The starting design was a 77-residue minibinder with three helices, modelled against a peptidyl-prolyl cis-trans isomerase from Leyella lascolaii. All structures and binding effects here came from prediction, not laboratory measurement.

Target: MNRKEVYRRQNESFMARMADGEGVRELEGGVLYKVLAEGSGSVVAGPRSIVTVHYTGTLVSGTVFDDSRVRPCPEAFRVDTLIEGLRTALCHMRSGDRWQVFVPWQKGYGRKASGDIPGCSALVFDIELINVE

Starting design: NEMKNLNLPEALEKIEKEIEEAIKKGDKEYMKIVKKEHRIYTSGDGLVSEEMKKEIKKYSKKIKRLEKKINEFLEKN

In silico complex, binder last:
């Protein structure tokens, strides 16, 4: 069994285990989330919205590939520039929400590596939606 | 809100005009707003799609040129 196939299966097995987790819910495309804190906002992001977030992104190995929380300010993004799995999650979140989001590799970066993220990586985000514009 | 409707090359063109306006007026606070807009459209790490990463790479020279103009203005004012 080649190393790429083993890695892919590990990431798919991780998603299957998370789907059975307490408090974990499913969105479109196999995106999973767990609510860490509920916000009080009433505005829901759309594809053209600018979201201000704090986030930590992690591989299934536990390796952190990006972390806005080690920087002084939250980051702002237009939703339609984000990976598909995060677009899905953010369009269900309200301001003040903090979610753990599990993105299957098909809704992340797919089969090809992207920077330090290997191909077929499931992605784990701890993401706090601070503001929607 | 007009920035929300622009693709990357359109956004960079608008940002370039805003930089020139801020320089003409010596408006540091406006340039800080322009800097935030530039960051929104040009951040390529962590969360952005592969398609967006390719767009950022395609326009990397213009992105860097505009960033330099912004930073030089803010350093001197």
């Amino acid at each position: 069994m080649n190393r790429k196939e083993v890695y892919r299966r590990q990431n798919e097995s991780f998603m299957a285990r998370m789907a059975d987790g307490e408090g974990v819910r499913e969105l479109e495309g196999g995106v999973l989330y767990k609510v860490l804190a509920e916000g009080s906002g009433s505005v829901v992001a759309g594809p053209r919205s600018i979201v201000t977030v704090h986030y930590t992104g992690t591989l299934v190995s536990g390796t952190v590939f990006d972390d806005s929380r080690v920087r002084p300010c939250p980051e702002a993004f237009r939703v339609d520039t984000l990976i598909e799995g995060l677009r899905t999650a953010l369009c269900h979140m309200r301001s003040g929400d903090r979610w753990q989001v599990f993105v299957p590799w098909q809704k992340g970066y797919g089969r090809k590596a992207s920077g330090d993220i290997p191909g077929c990586s499931a992605l784990v985000f701890d993401i706090e939606l601070i503001n929607v514009e | 809100n007009e920035m929300k409707n622009l693709n990357l090359p359109e956004a960079l063109e608008k940002i370039e005009k805003e930089i020139e306006e801020a320089i003409k007026k010596g408006d540091k606070e406006y340039m800080k707003i322009v800097k935030k807009e530039h960051r929104i459209y040009t951040s390529g790490d962590g969360l952005v799609s592969e398609e967006m990463k390719k767009e950022i790479k395609k326009y990397s020279k213009k992105i860097k040129r505009l960033e330099k103009k912004i930073n030089e203005f803010l350093e001197k004012n």

The loop between binder helices 2 and 3 lay against the target, with L47 among target Y55, F77, L86 and F125. Helix 2 rested on target I50 and A76, helix 3 met target T81, Y109 and S114, and the N-terminal loop ran past target R48 and R78.

## Candidate 1

The swaps were K36Y and E37Y in helix 2 and I56R in helix 3, all at positions without a lasting target contact. This trio was predicted to bind more tightly and became the incumbent.

Y36 packed against target A76 and hydrogen-bonded to target E133, Y37 grazed target I50, and R56 made no lasting contact. Tyrosine offers both a packing surface and a hydroxyl, making Y36 the likeliest contributor, though it was not tested alone.

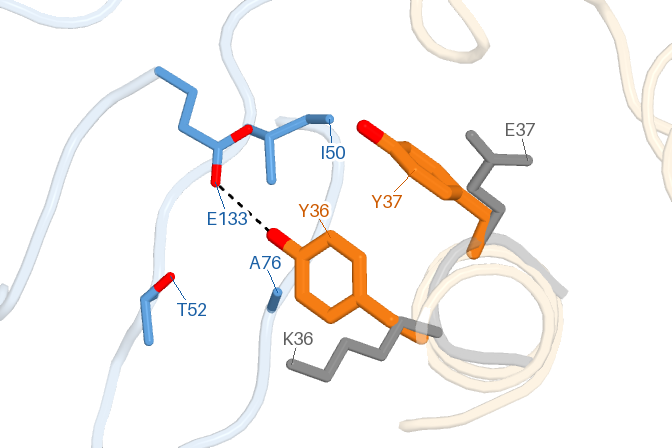
K36Y and E37Y beside target I50, T52, A76 and E133, with old side chains gray, new ones orange and target residues blue. In every panel, a dashed line is a polar contact in that particular model; the description keeps to bonds found in a majority of the models.

## Candidate 2

Y36S, Y41P and L47I replaced the tyrosine on target A76 and E133, a tyrosine hydrogen-bonded to target R78, and the loop's leucine. With these in place, predicted binding was looser, and the incumbent stayed.

S36 and P41 lost the tyrosines' contacts, and I47 no longer reached target F125. Proline may also have strained helix 2.

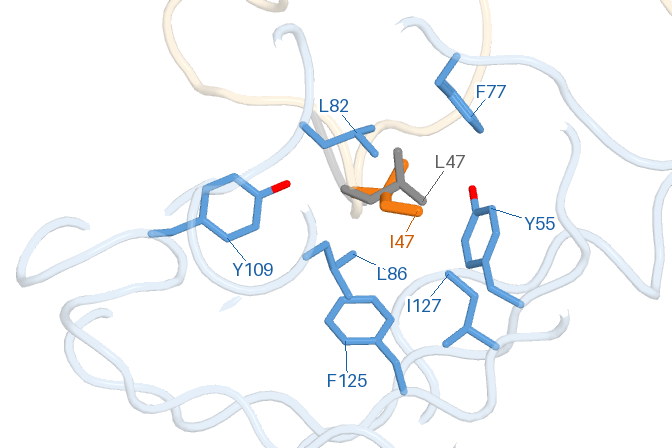
L47I among target Y55, F77, L82, L86, Y109, F125 and I127.

## Candidate 3

E2F in the N-terminal loop, E18L in helix 1 and N71D in helix 3 replaced residues with no persistent target contact. This form was predicted to grip more tightly and took over as incumbent.

The new residues made no persistent contact either. Binder K4 gained a backbone hydrogen bond to target R48, while binder I40 left target I50. The contacts did not explain the gain.

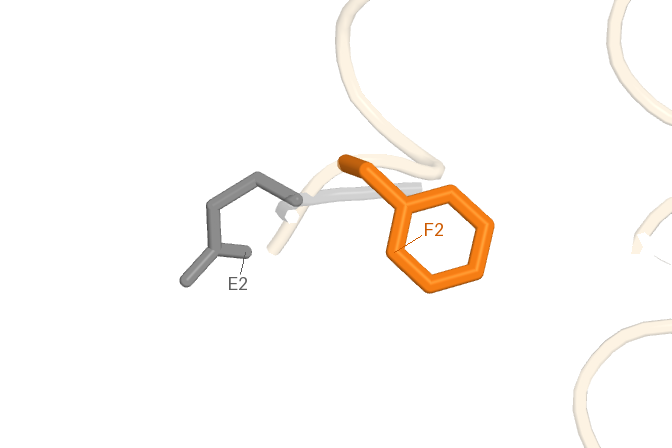
E2F, with no target residue near enough to be drawn.

## Candidate 4

L6Q, G46R and V48A altered both loops. L6 had a backbone bond to target R78, and G46 to target D66 and Y109; V48 packed on target F77 and bonded to Y109. For this set, predicted binding was far looser, so it was dropped.

Q6 kept its bond. R46 gained packing and a salt bridge to target D116 but lost the D66 bond, while A48 lost both of valine's contacts. The salt bridge apparently could not make up for a poorly seated loop.

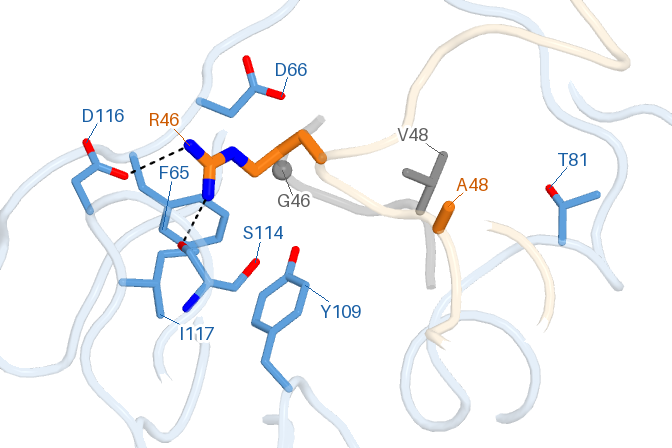
G46R and V48A near target F65, D66, T81, Y109, S114, D116 and I117.

## Candidate 5

M3I changed a residue whose backbone bonded to target R78, and E50T a helix 3 glutamate hydrogen-bonded to target S114. Once both were made, predicted binding was tighter, and this became the incumbent.

I3 kept the backbone bond and added packing against target I50, whereas T50 lost the S114 bond and only brushed target Y109. The new hydrophobic contact plausibly outweighed the polar one surrendered.

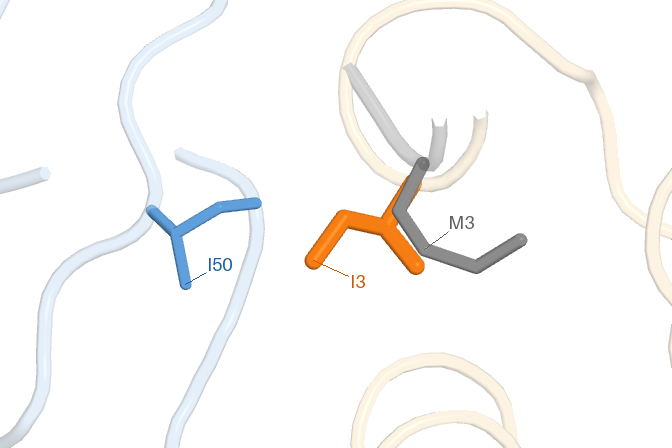
M3I beside target I50.

## Candidate 6

I3N replaced the isoleucine on target I50 and R78. L47P replaced the leucine in the hydrophobic pocket, whose backbone bonded to target I83 and Y109. This form was predicted to grip far less tightly and was set aside.

N3 lost its contacts. P47 kept the packing partners and the I83 bond but lost the Y109 bond, as did binder D45. Proline's rigid backbone, which lacks an amide hydrogen, probably suited this loop poorly.

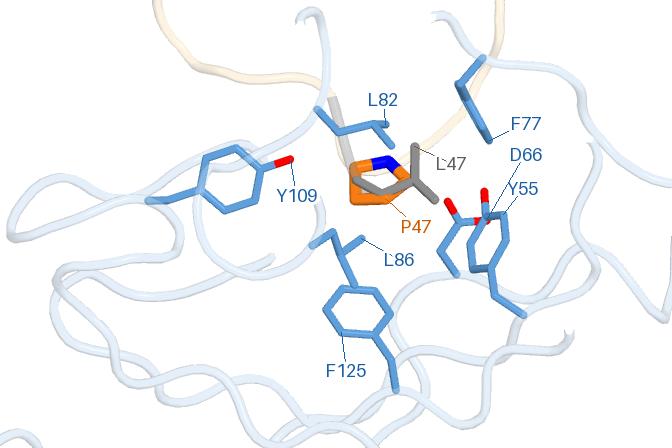
L47P among target Y55, D66, F77, L82, L86, Y109 and F125.

## Candidate 7

N5D and L6R fell in the N-terminal loop, where N5 skimmed target R48 and R78 and the L6 backbone bonded to R78. The pair was predicted to bind far more loosely, leaving the incumbent unchanged.

D5 formed a salt bridge and backbone bond with target R48, and R6 kept its bond, but binder I3 lost its hold on target I50 and R78. That displacement, or a new positive charge near the target's arginines, may have been costly.

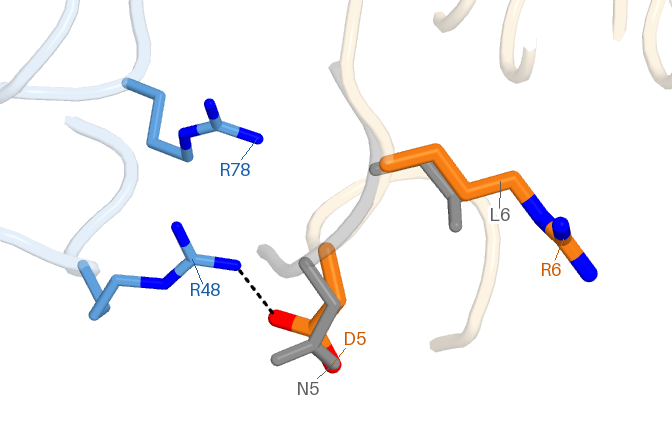
N5D and L6R near target R48 and R78.

## Candidate 8

L47M changed the pocket leucine, and K53D a helix 3 lysine that lay on target Y109 and hydrogen-bonded to target S114. With both in place, predicted binding was far looser, and neither was kept.

M47 lost packing on target L82, and D53 scarcely reached S114. Aspartate is probably too short to replace lysine's long stem across the Y109 ring, though methionine's different shape could also have mattered.

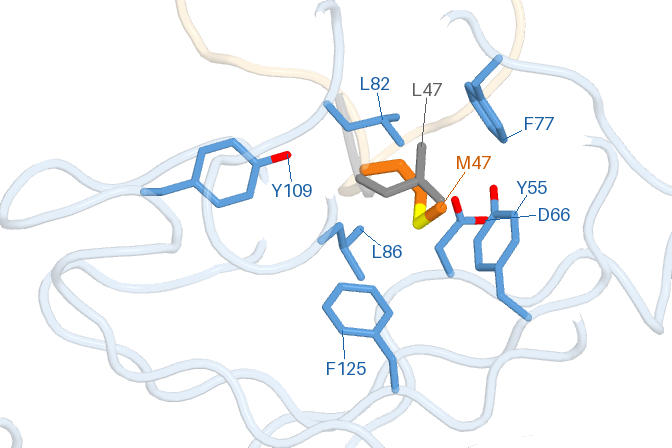
L47M among target Y55, D66, F77, L82, L86, Y109 and F125.

## Candidate 9

The swaps were I3F, S49T and T50E. I3 packed on target I50, S49 bonded to the target T81 backbone through both its backbone and hydroxyl, and T50 brushed target Y109. This form was predicted to grip far less tightly and was discarded.

E50 recovered the bond to target S114, but F3 lost the I50 packing and T49 kept only its backbone bond. Threonine's extra methyl may have turned the hydroxyl away from its partner.

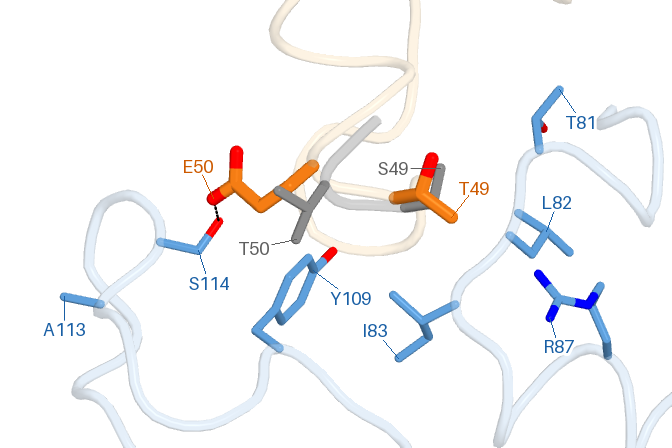
S49T and T50E near target T81, L82, I83, R87, Y109, A113 and S114.

## Candidate 10

G46I and S49F replaced the glycine bonded to target D66 and Y109 and the serine bonded to target T81. For this pair, predicted binding was far looser, and the incumbent stood.

The model found no reliable placement, so no contacts could be read. Bulky side chains at two small loop positions may have prevented a close approach.

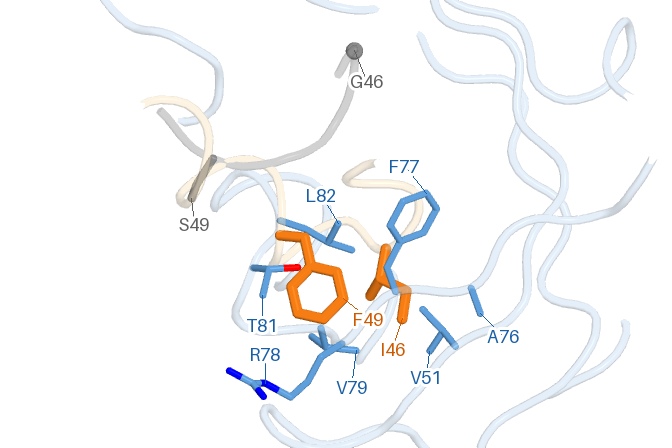
S49F and G46I laid onto the earlier design's pose, with target V51, A76, F77, R78, V79, T81 and L82.

## Candidate 11

N5Y changed the asparagine skimming target R48 and R78, and S49T the serine bonded to target T81. Once these were made, predicted binding was far looser, so they were not carried forward.

Y5 stayed peripheral, binder I3 lost its contacts, and T49 again lacked the side-chain bond. The repeat suggested that serine's hydroxyl geometry mattered, although both threonine candidates also lost position 3 packing.

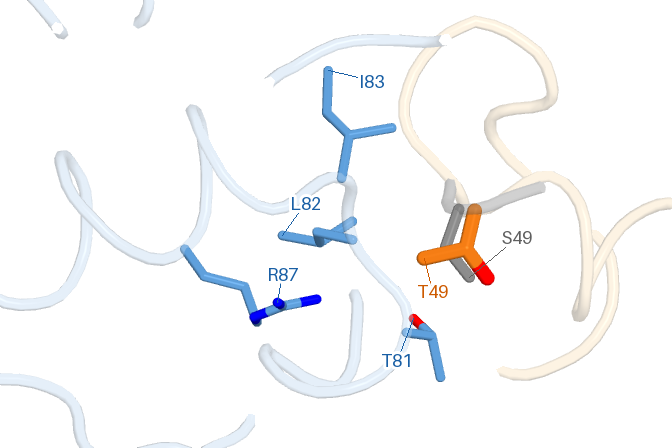
S49T near target T81, L82, I83 and R87.

## Candidate 12

I3L changed the residue on target I50 and R78, and Y36H the tyrosine on target A76 and E133. This form was predicted to grip less tightly, and the incumbent remained.

L3 preserved isoleucine's contacts, whereas H36 only grazed A76 and lost the E133 bond. Histidine's shorter reach was the likelier cause, consistent with the earlier serine there.

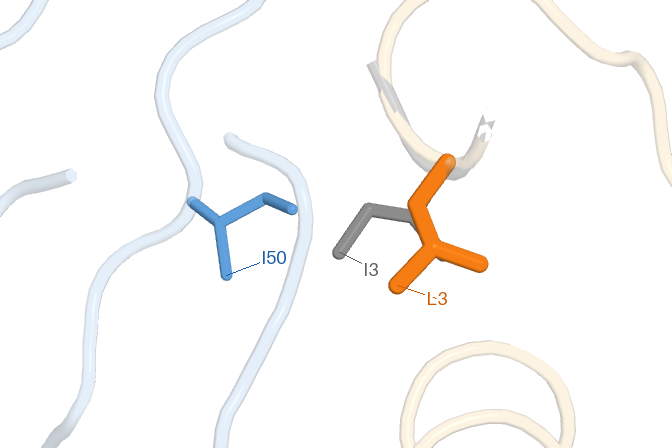
I3L beside target I50.

## Candidate 13

S43A, D45G and V48L all lay in the loop after helix 2. S43 skimmed target E75, A76 and F77, D45 and V48 had backbone bonds to target Y109, and V48 packed on F77. The trio was predicted to bind more loosely and was dropped.

A43 packed on F77 and L48 added target T81, but G45 lost its bond, and binder Y36 and I40 lost their packing on target A76. The extra loop packing may have come at the expense of helix 2.

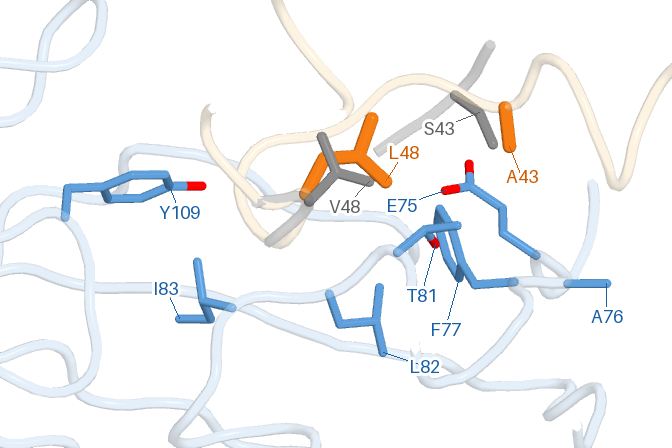
V48L and S43A near target E75, A76, F77, T81, L82, I83 and Y109.

## Candidate 14

S43N, L47Y and S49Q replaced the serine skimming target F77, the pocket leucine and the serine bonded to target T81. With these in place, predicted binding was far looser, and the incumbent stayed.

No dependable pose emerged. Every swap enlarged a side chain, so crowding was plausible, particularly with tyrosine in a pocket that leucine already fitted.

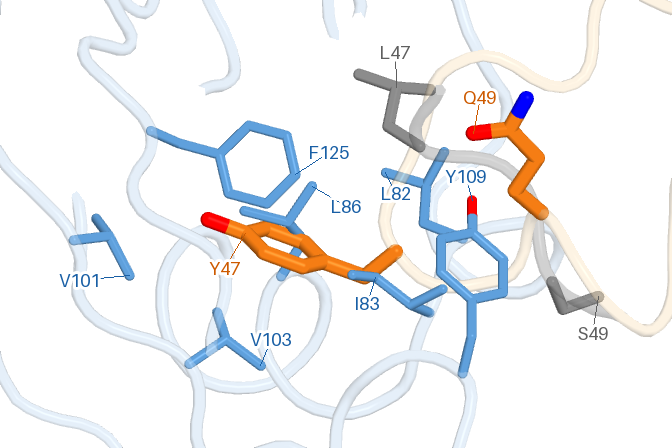
L47Y and S49Q laid onto the earlier design's pose, with target L82, I83, L86, V101, V103, Y109 and F125.

## Candidate 15

The swaps were L6K, G44R and K53E. L6 had a backbone bond to target R78, G44 lightly touched target Y55, D66, E75 and F77, and K53 engaged target Y109 and S114. This form was predicted to grip far less tightly and was set aside.

Its placement was too uncertain to assign contacts. Arginine may have crowded the loop, and both the positive charge at position 6 and the acid at 53 echoed earlier setbacks.

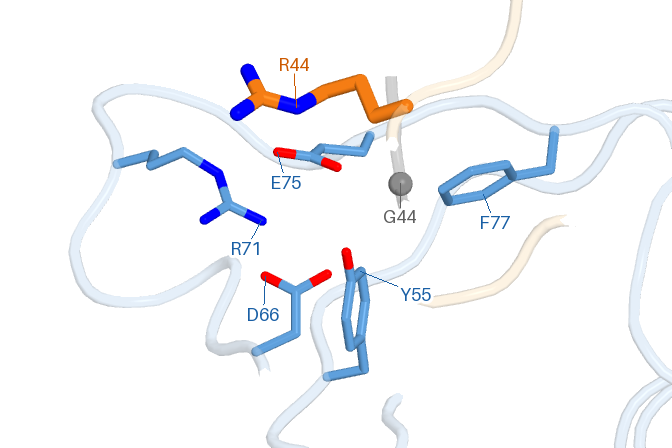
G44R near target Y55, D66, R71, E75 and F77.

## Candidate 16

G44D and L47I changed the glycine beside target Y55 and D66 and the pocket leucine. For this pair, predicted binding was far looser, and neither swap was kept.

I47 retained all of leucine's partners this time, D44 made no lasting contact, and binder I3 lost its own. Aspartate may have been repelled by target D66 and E75, or the turn may have needed glycine's flexibility, which would also fit G44R.

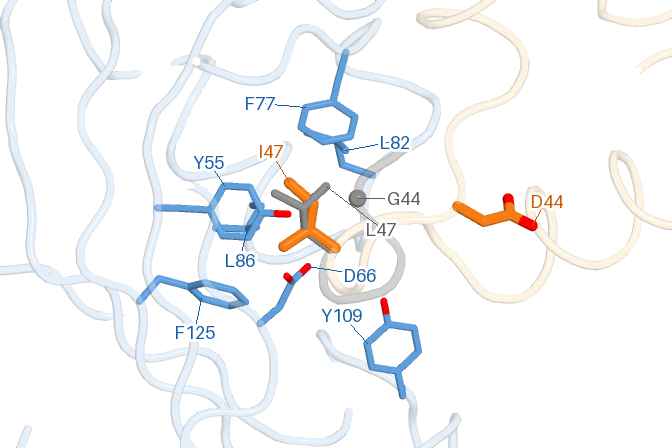
L47I and G44D near target Y55, D66, F77, L82, L86, Y109 and F125.

## The final design

Candidate 5 was the best overall, with a confidently modelled interface and far tighter predicted binding than the start. It carried E2F, M3I, E18L, K36Y, E37Y, E50T, I56R and N71D.

Final design: NFIKNLNLPEALEKIEKLIEEAIKKGDKEYMKIVKYYHRIYTSGDGLVSTEMKKERKKYSKKIKRLEKKIDEFLEKN

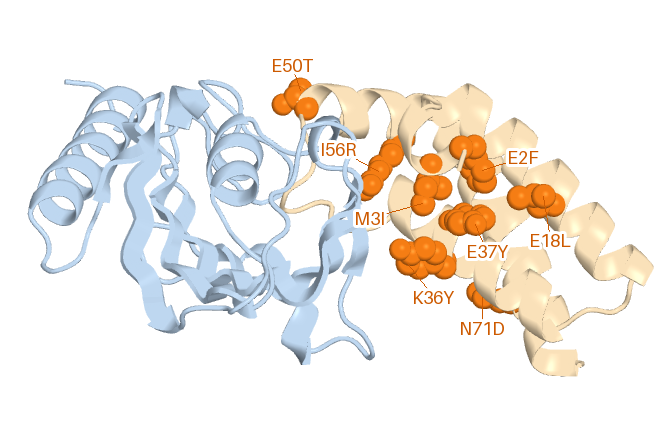
The final complex, with the target pale blue, the binder pale orange and side chains that differ from the start as orange spheres.

## What the predictions favored

No swap was tested alone, so each preference is an inference. The predictions favored an intact central binder loop: leucine at 47 in the pocket of target Y55, F77, L82, L86 and F125, glycines at 44 and 46, D45 bonded through its backbone to target Y109, valine at 48 on target F77, and serine at 49 bonded to target T81.

Around that loop, they favored an aliphatic residue such as isoleucine at binder position 3 against target I50, tyrosine at 36 reaching target A76 and E133, and lysine at 53 along target Y109 and S114. Binder I40, Y41 and M52 completed the interface on target A76, R78 and T81, respectively.

They disfavored bulk or proline in the central loop, acids at binder position 53, and N-terminal changes that dislodged I3. A new salt bridge did not rescue designs that gave up existing packing and backbone hydrogen bonds.